Antibody substitutions at the surface of the phosphatase TM_1254

The antibody Fv studied here covers a surface of helices and loops on the phosphorylated carbohydrates phosphatase TM_1254 from Bacillota. Its heavy chain lies across a patch of leucine and valine rimmed by charged residues, while its light chain meets a mixed helical face beside a tyrosine and several glutamates. All structures and outcomes below are computed predictions, with no experimental test behind them.

Target sequence: MRGAIFDVDGTLLDSMQVWWDVVVDFFKEHGVELPYEEAKEYKEMTMNESIPTIKNRLNLDLSFEELSNTFMHMGLKQYETTVPLKKGADKYLKKLHNSGIKIAIATSGYEELCKTAFTRLGVWNYIDACAFSSEVGVNKSNPDVYLLAAKRIGIPPEECTVFEDITTGIGGAKKGGFSTCAIFDETNADETDALKQLSDHYITGWEELL

Starting design: VH: QVQLQESGPGLVKPSETLSLTCTVSGFSIDEYALHWVRQAPGKGLEWLGVINVFGRTKYNTPFTSRLTISVDTSKNQFSLKLSSVTAADTAVYYCARQEAEYLDHWGQGTLVTVSS VL: EIVLTQSPDFQSVTPKEKVTITCRASQSVFLSFHWYQQKPDQSPKLLIKHFNKLESGIPSRFSGSGSGTDFTLTINSLEAEDAATYYCQQSLNYPWTFGQGTKLEIK

Predicted starting complex, target first:
Amino acid sequence: MRGAIFDVDGTLLDSMQVWWDVVVDFFKEHGVELPYEEAKEYKEMTMNESIPTIKNRLNLDLSFEELSNTFMHMGLKQYETTVPLKKGADKYLKKLHNSGIKIAIATSGYEELCKTAFTRLGVWNYIDACAFSSEVGVNKSNPDVYLLAAKRIGIPPEECTVFEDITTGIGGAKKGGFSTCAIFDETNADETDALKQLSDHYITGWEELL
Amino acid sequence: QVQLQESGPGLVKPSETLSLTCTVSGFSIDEYALHWVRQAPGKGLEWLGVINVFGRTKYNTPFTSRLTISVDTSKNQFSLKLSSVTAADTAVYYCARQEAEYLDHWGQGTLVTVSS
Amino acid sequence: EIVLTQSPDFQSVTPKEKVTITCRASQSVFLSFHWYQQKPDQSPKLLIKHFNKLESGIPSRFSGSGSGTDFTLTINSLEAEDAATYYCQQSLNYPWTFGQGTKLEIK
Repeated sequence: MRGAIFDVDGTLLDSMQVWWDVVVDFFKEHGVELPYEEAKEYKEMTMNESIPTIKNRLNLDLSFEELSNTFMHMGLKQYETTVPLKKGADKYLKKLHNSGIKIAIATSGYEELCKTAFTRLGVWNYIDACAFSSEVGVNKSNPDVYLLAAKRIGIPPEECTVFEDITTGIGGAKKGGFSTCAIFDETNADETDALKQLSDHYITGWEELL
Repeated sequence: QVQLQESGPGLVKPSETLSLTCTVSGFSIDEYALHWVRQAPGKGLEWLGVINVFGRTKYNTPFTSRLTISVDTSKNQFSLKLSSVTAADTAVYYCARQEAEYLDHWGQGTLVTVSS
Repeated sequence: EIVLTQSPDFQSVTPKEKVTITCRASQSVFLSFHWYQQKPDQSPKLLIKHFNKLESGIPSRFSGSGSGTDFTLTINSLEAEDAATYYCQQSLNYPWTFGQGTKLEIK
């Protein structure tokens, strides 16, 4: 392996923590200290699944779209302030950097969010290149964003590994001729068997590679 | 220094093909998605299309049958061809570079007039 | 296709005033929203990316704000050099689209 290409959300960043914090903060802004047991129930839900429940709980007169947009903006603030790396991600990135392995990210997310979060977390200097799905005009079921990342670090796909947390991304990376490593993310626990079958490697956390 | 420069004929007859070239410097053309945008006199900006780093194109709906965007990596150039032009195609034509999802560098523009 | 509607189309302004320009998208574009400045006889210039992030070299008197569908460009103390046409742009979906433009002129 001469190049490593990482997804961001659910792979390097603990994006579940962002959603959890947004829900707690939103109830707090409406004068409700959400009981811990109730707050844990939202952990099992997507943002879209939780919206009707939250509207009823707080008796809100907002549209689905208005509340969805509010939650997305609250999530953006978390990237600027509090969103953490997954455990051991910083150490693994440092290990690769110190070994002379080129590091890229490939994401469907926004440039400024990635740059802001990784700068705050002290890992931006390990990233040799970035590729965004917006630059290639197709989603991660296609290899294009991973191929662009590989091109920018100057390493051919067959000498790179793509690190991802979802079957869509693993499938796209395989179409590009990459080796693949899937990492567990709680939001994708239902995909674990498929990820183990599709991927060249499967890990439950970054500490397995230290 | 990043630069983009449009070139081509300033006058094109109706029904003919408008052909423009954008020459770039300060970056390699195969590292960025590249766009054409036009502006009719006294009017707003109109997005025409894009070619990505892998040669795939997307065109604005009215132009899908008439527009071709292509790249020549050996010359660090990309081009626009717009067939069957009318007076409505009279505009300043800009080439522009995409960074992430916005156009961070633009050419100076070239006026093309469609007239008999 | 996502339609961007700017307001006003034209504004006569006095130096040192605070100026606001609005742009409304026909659907939510979230962070895929940008502002460009075009001075007379010049090419457009990227001003603000991702609705509120100033491009490098842009004076701090410019700021952007908004949410999903409703966006505002603010100039906090207008200078004579800010006389230009301002365009909003969305990059969420192809075709990429621009607003119709807002022209600012000095009184």

Binder residues carry H: for the heavy chain or L: for the light chain, and target residues have no prefix. Numbering is sequential along each chain, rather than by an antibody scheme. Each mutant is made from and compared with the running best, initially the starting design, and only improvements are carried forward.

1. With H:A100→I, H:E101→T and L:F30→M together, predicted affinity is lower. The isoleucine reaches F132, but the backbone hydrogen bond from H:A100 to S134 is lost. The threonine gives up the glutamate's contact with Y110, and the methionine keeps M72, L76 and Y110 but leaves H73. Contacts also shift in CDR-H1 and CDR-H2, so no single substitution can take the blame.

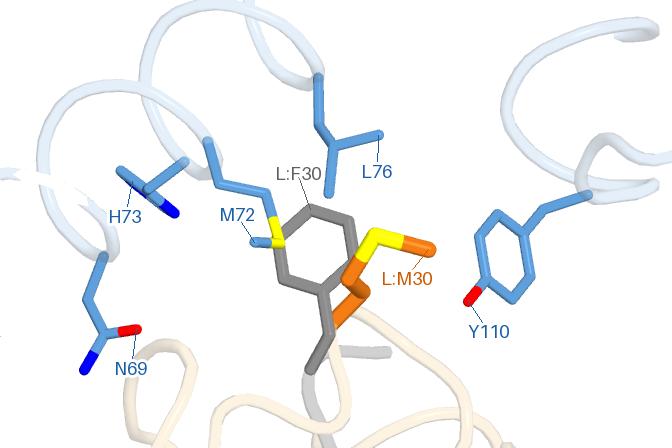
L:F30→M is shown with the old side chain in gray, the new one in orange, and target residues including M72, H73, L76 and Y110 in blue. Only one of the repeated predictions is pictured each time, with dashes for its possible hydrogen bonds; the discussion ignores those that don't recur across predictions.

2. The combination of H:F54→M, L:S32→G and L:F51→K is predicted to diminish binding greatly. In the running best, H:F54 rests against V136, D144, L147 and L148, L:F51 lies on H73, and L:S32 grazes Y110. The mutant cannot be placed reliably on the target, so its contacts are unknown. Removing aromatic rings from both chains at once is a plausible cause.

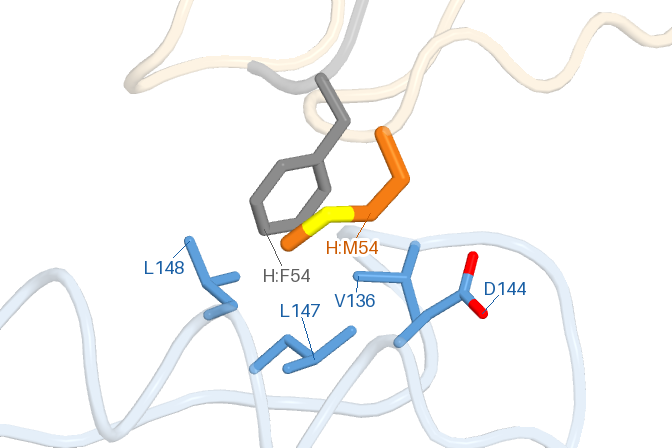
The site of H:F54→M is shown with V136, D144, L147 and L148.

3. Making H:E31→L, L:F30→G and L:K53→T leaves predicted affinity about the same. The leucine adds packing against K151 and R152 while keeping the backbone hydrogen bond to R152, and the threonine still meets E112. Glycine surrenders nearly all the ring's contact with M72, H73, L76 and Y110, although neighboring L:L31 now reaches M72. Gains and losses may cancel, or each may be small.

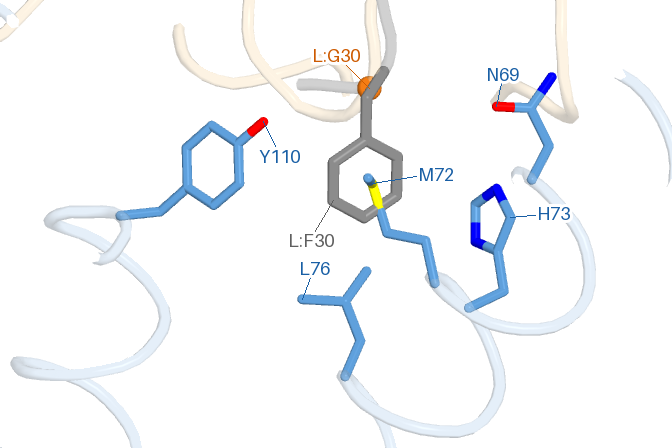
L:F30→G appears beside M72, H73, L76 and Y110.

4. H:E101→Q is computed to be roughly neutral. Glutamine stays against Y110 and also meets S134, while L:F30 slips away from H73. The negative charge at this CDR-H3 position therefore seems dispensable.

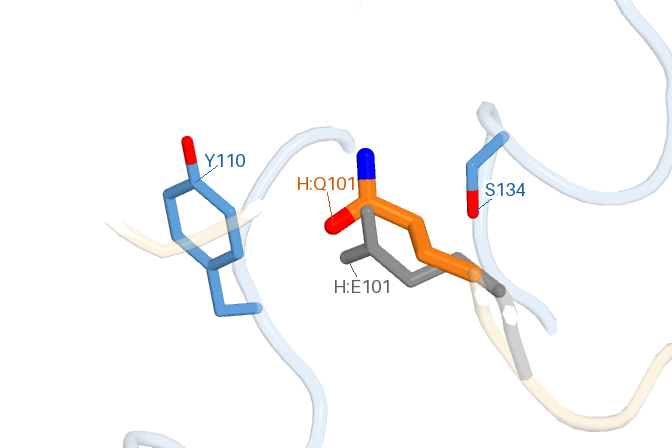
H:E101→Q is drawn with Y110 and S134.

5. H:F54→Y is expected to hurt. Tyrosine keeps contact with D144 and L147 and forms a hydrogen bond to the backbone of L148, but it loses the packing against V136 and L148. The hydroxyl probably displaces the ring from a largely nonpolar seat, a cost that the new hydrogen bond does not repay.

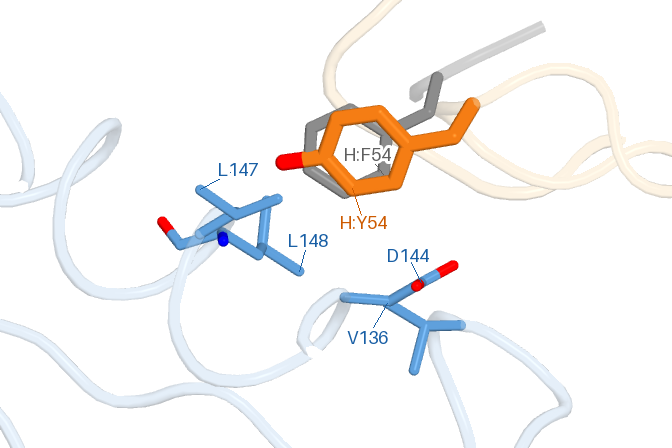
H:F54→Y is seen among V136, D144, L147 and L148.

6. L:F30→L makes little difference to predicted binding. Leucine retains only M72 from the patch that phenylalanine covers. Elsewhere, hydrogen bonds appear from L:S32 to Y110 and from H:N52 to D144, while some heavy-chain contacts with L148, K151 and R152 disappear. The broad footprint of this CDR-L1 ring apparently overstates its importance.

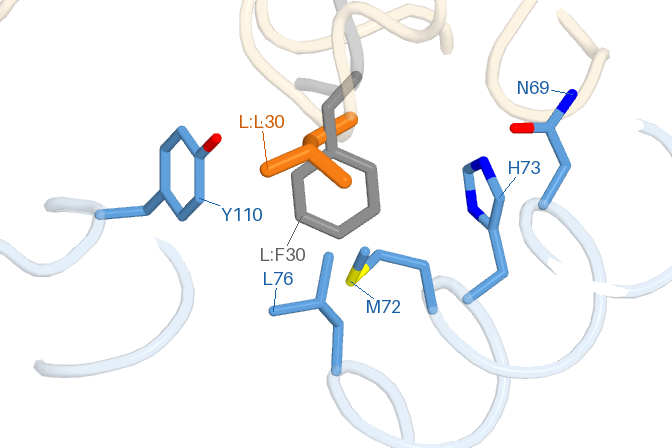
L:F30→L is shown near M72, H73, L76 and Y110.

7. Together, H:D30→L, H:R56→G and L:S28→A are computed to be strongly unfavorable. The salt bridges from H:D30 to K151 and from H:R56 to D144 both vanish, with the leucine making only a backbone hydrogen bond to K151. Position L:28 loses a faint touch on N69, and the light-chain rings lose contacts with Y110 and H73. The missing charge pairs are the likeliest explanation, though this mutant cannot separate them.

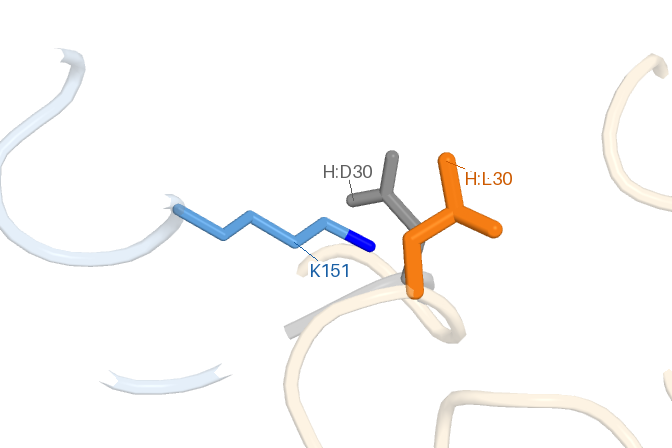
H:D30→L is drawn next to K151.

8. L:N52→Y is predicted to boost binding. The asparagine in CDR-L2 has no lasting contact with the target, whereas tyrosine lies against L76 and E112 and hydrogen-bonds to E80 and E112. A larger, aromatic side chain seems to span a gap that asparagine leaves open. This mutant becomes the running best.

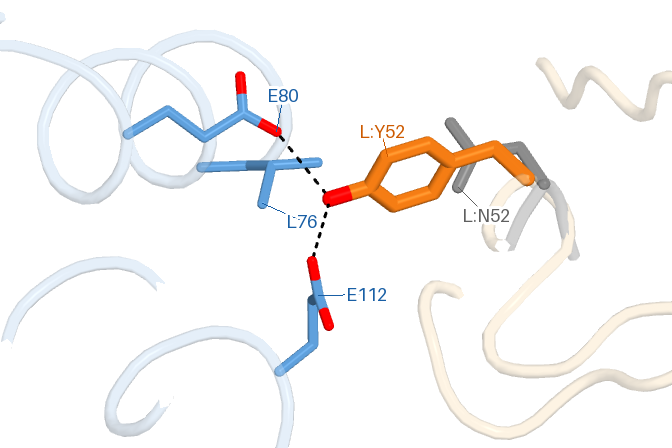
L:N52→Y appears with L76, E80 and E112.

9. With H:N52→F, predicted affinity is higher. The asparagine's hydrogen bond to the backbone of V136 gives way to a ring laid along E135, V136 and G137. Covering this stretch is probably worth more than a polar bond for which water can compete. The substitution joins L:Y52 in the running best.

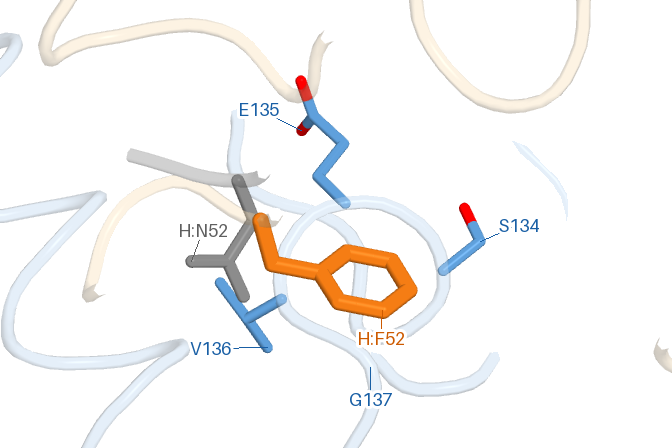
H:N52→F is shown along S134, E135, V136 and G137.

10. H:F52→H is expected neither to help nor to hurt. Histidine covers E135, V136 and G137 as phenylalanine does, although H:D30 loses its packing against K151. A flat ring may matter more here than strong hydrophobicity. The running best keeps phenylalanine.

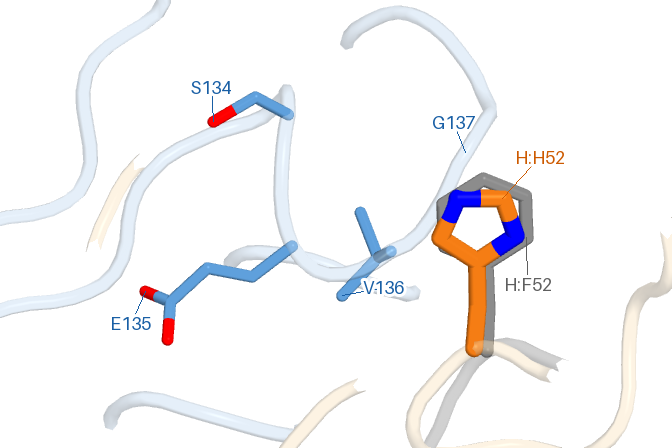
H:F52→H is seen beside S134, E135, V136 and G137.

11. Combining H:E31→D, H:F52→Y and L:V29→A leaves predicted affinity essentially unchanged. Aspartate trades the glutamate's packing against K151 for a salt bridge and preserves the backbone hydrogen bond to R152. Tyrosine covers the same stretch as phenylalanine, consistent with a general fit for rings, and L:29 only brushes Y110 with either side chain.

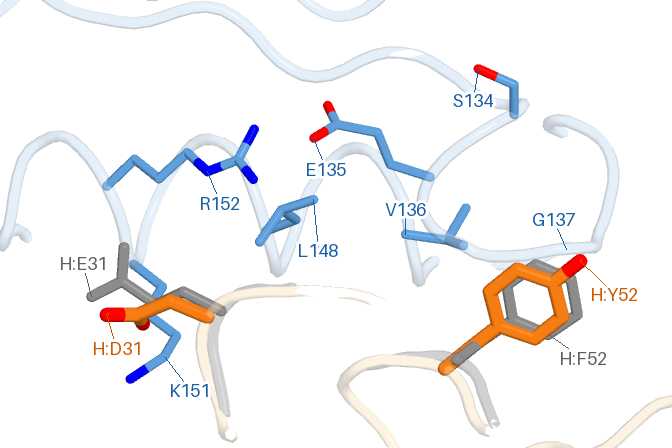
H:F52→Y and H:E31→D are drawn with target residues including E135, V136, G137, K151 and R152.

12. H:D30→N has little effect on computed binding. The salt bridge and packing with K151 fade to a glancing contact, and L:Y52 comes away from L76. Since this charge pair appears expendable, the removal of H:R56 becomes a stronger suspect in mutant 7, although that substitution is not isolated there.

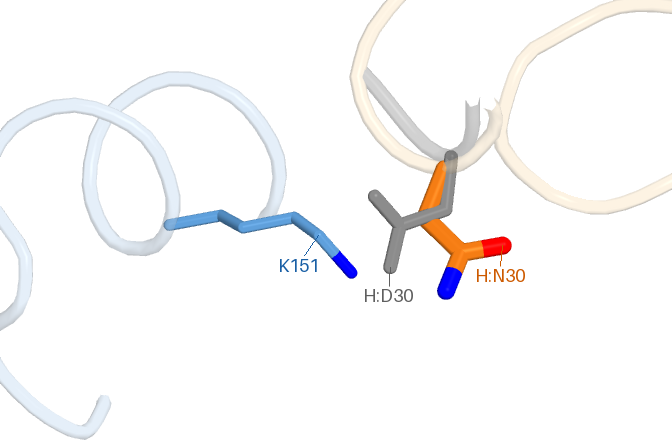
H:D30→N appears alongside K151.

13. With H:A33→H, predicted affinity is much lower. Alanine scarcely reaches E135, while histidine presses against it and hydrogen-bonds to both its side chain and its backbone. Nearby contacts rearrange, with some gains, but H:E31 loses its backbone bond to R152, and packing is lost between H:D30 and K151 and between H:F54 and D144. The added bulk probably pushes the surrounding loops out of position.

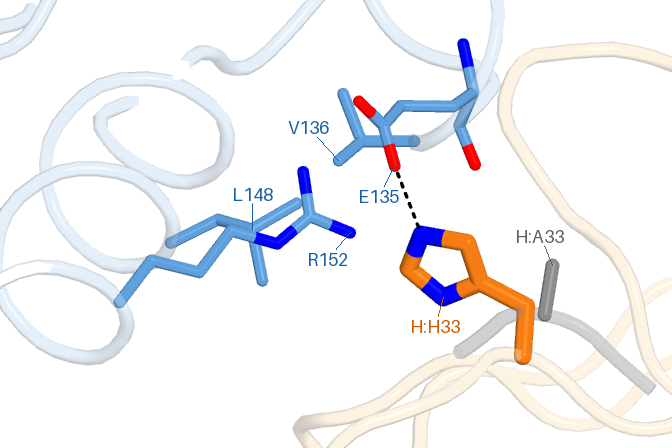
H:A33→H is shown with E135, V136, L148 and R152.

14. The set H:E31→L, L:Y52→F and L:K53→R is computed to be favorable. Leucine preserves the contacts with K151 and R152. Phenylalanine stays on E112 but gives up L76 and the tyrosine's hydrogen bonds, and arginine keeps the salt bridge that lysine makes to E112 in the running best, without its packing. L:L31 gains E112, while H:E101 leaves Y110. These contacts do not readily explain the gain, and the credit cannot be divided. All three substitutions are carried forward.

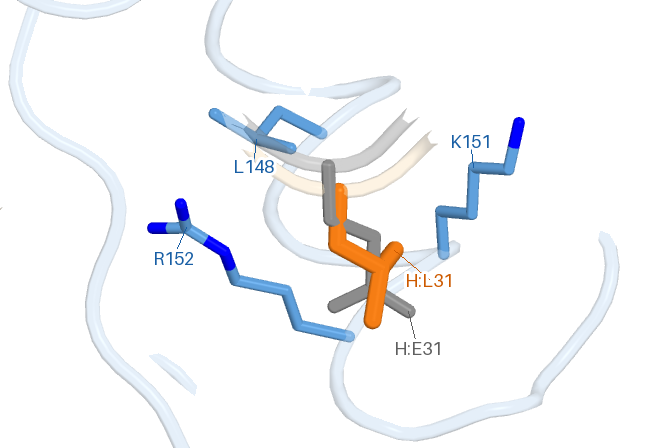
H:E31→L is seen near L148, K151 and R152.

15. H:A100→G is predicted to diminish binding. The backbone hydrogen bond to S134 survives, but packing against E111 and F132 goes with the methyl group. Light-chain contacts also suffer, including the hydrogen bond from L:H50 to E111. Glycine probably leaves a small void and may make CDR-H3 more flexible.

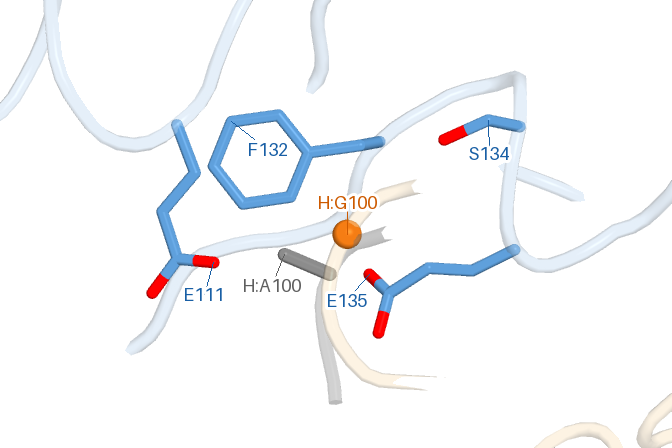
H:A100→G is drawn among E111, F132, S134 and E135.

16. L:N93→E is expected to leave binding much as it is. Neither side chain makes a persistent contact from this CDR-L3 position, so the added charge appears to have no partner on the target.

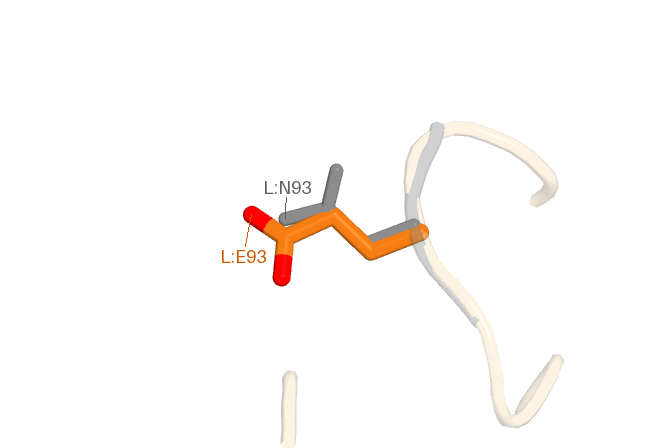
L:N93→E is shown with no target residue close enough to draw.

17. H:A33→I is expected to hurt considerably. Isoleucine turns a marginal touch on E135 into firm packing, but H:Q98 and H:A100 lose their hydrogen bonds with S134, and H:A100 also leaves F132. A polar ring and a branched hydrocarbon both fare badly at H:33, which points to size as the problem.

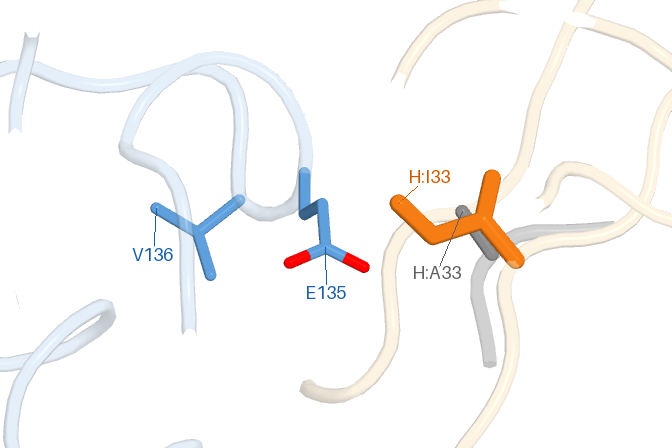
H:A33→I appears beside E135 and V136.

The best design overall is mutant 14, which differs from the start by H:E31→L, H:N52→F, L:N52→F and L:K53→R. Its predicted affinity is much higher than that of the starting design, and its interface is modelled with confidence.

Final design: VH: QVQLQESGPGLVKPSETLSLTCTVSGFSIDLYALHWVRQAPGKGLEWLGVIFVFGRTKYNTPFTSRLTISVDTSKNQFSLKLSSVTAADTAVYYCARQEAEYLDHWGQGTLVTVSS VL: EIVLTQSPDFQSVTPKEKVTITCRASQSVFLSFHWYQQKPDQSPKLLIKHFFRLESGIPSRFSGSGSGTDFTLTINSLEAEDAATYYCQQSLNYPWTFGQGTKLEIK

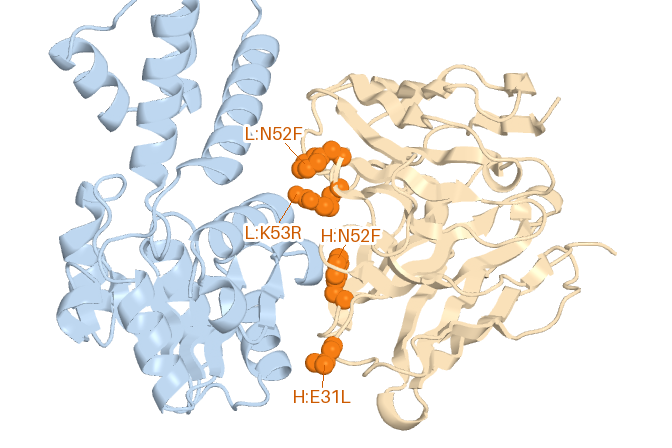
The whole final complex is shown with the target in pale blue, the binder in pale orange, and side chains that differ from the start as orange spheres.

Against this surface, the predictions favor an aromatic CDR-H2. Position H:52 suits a ring laid over E135, V136 and G137, with phenylalanine, histidine and, in combination, tyrosine faring alike. H:54 is more selective, preferring phenylalanine to tyrosine against L147 and L148. H:R56 is worth keeping opposite D144, although the evidence for that salt bridge is indirect.

Near S134 and E135, the models favor small side chains. Alanine at H:33 appears to leave room for H:Q98 and H:A100 to hydrogen-bond with S134. Alanine also suits H:100, where glycine is unfavorable and isoleucine is part of an unfavorable combination.

On the light chain, the predictions favor an aromatic residue at L:52 against E112, with a positive residue at L:53 pairing with the same glutamate in the best design. The particular choice of L:F52, L:R53 and H:L31 is supported only as a set. There is more freedom at L:30 and L:93, and in the charges at H:30 and H:101. The changes to avoid are added bulk at H:33, a hydroxyl on H:F54, loss of the methyl group at H:100, and combinations that strip away both heavy-chain salt bridges or the rings at H:54 and L:51.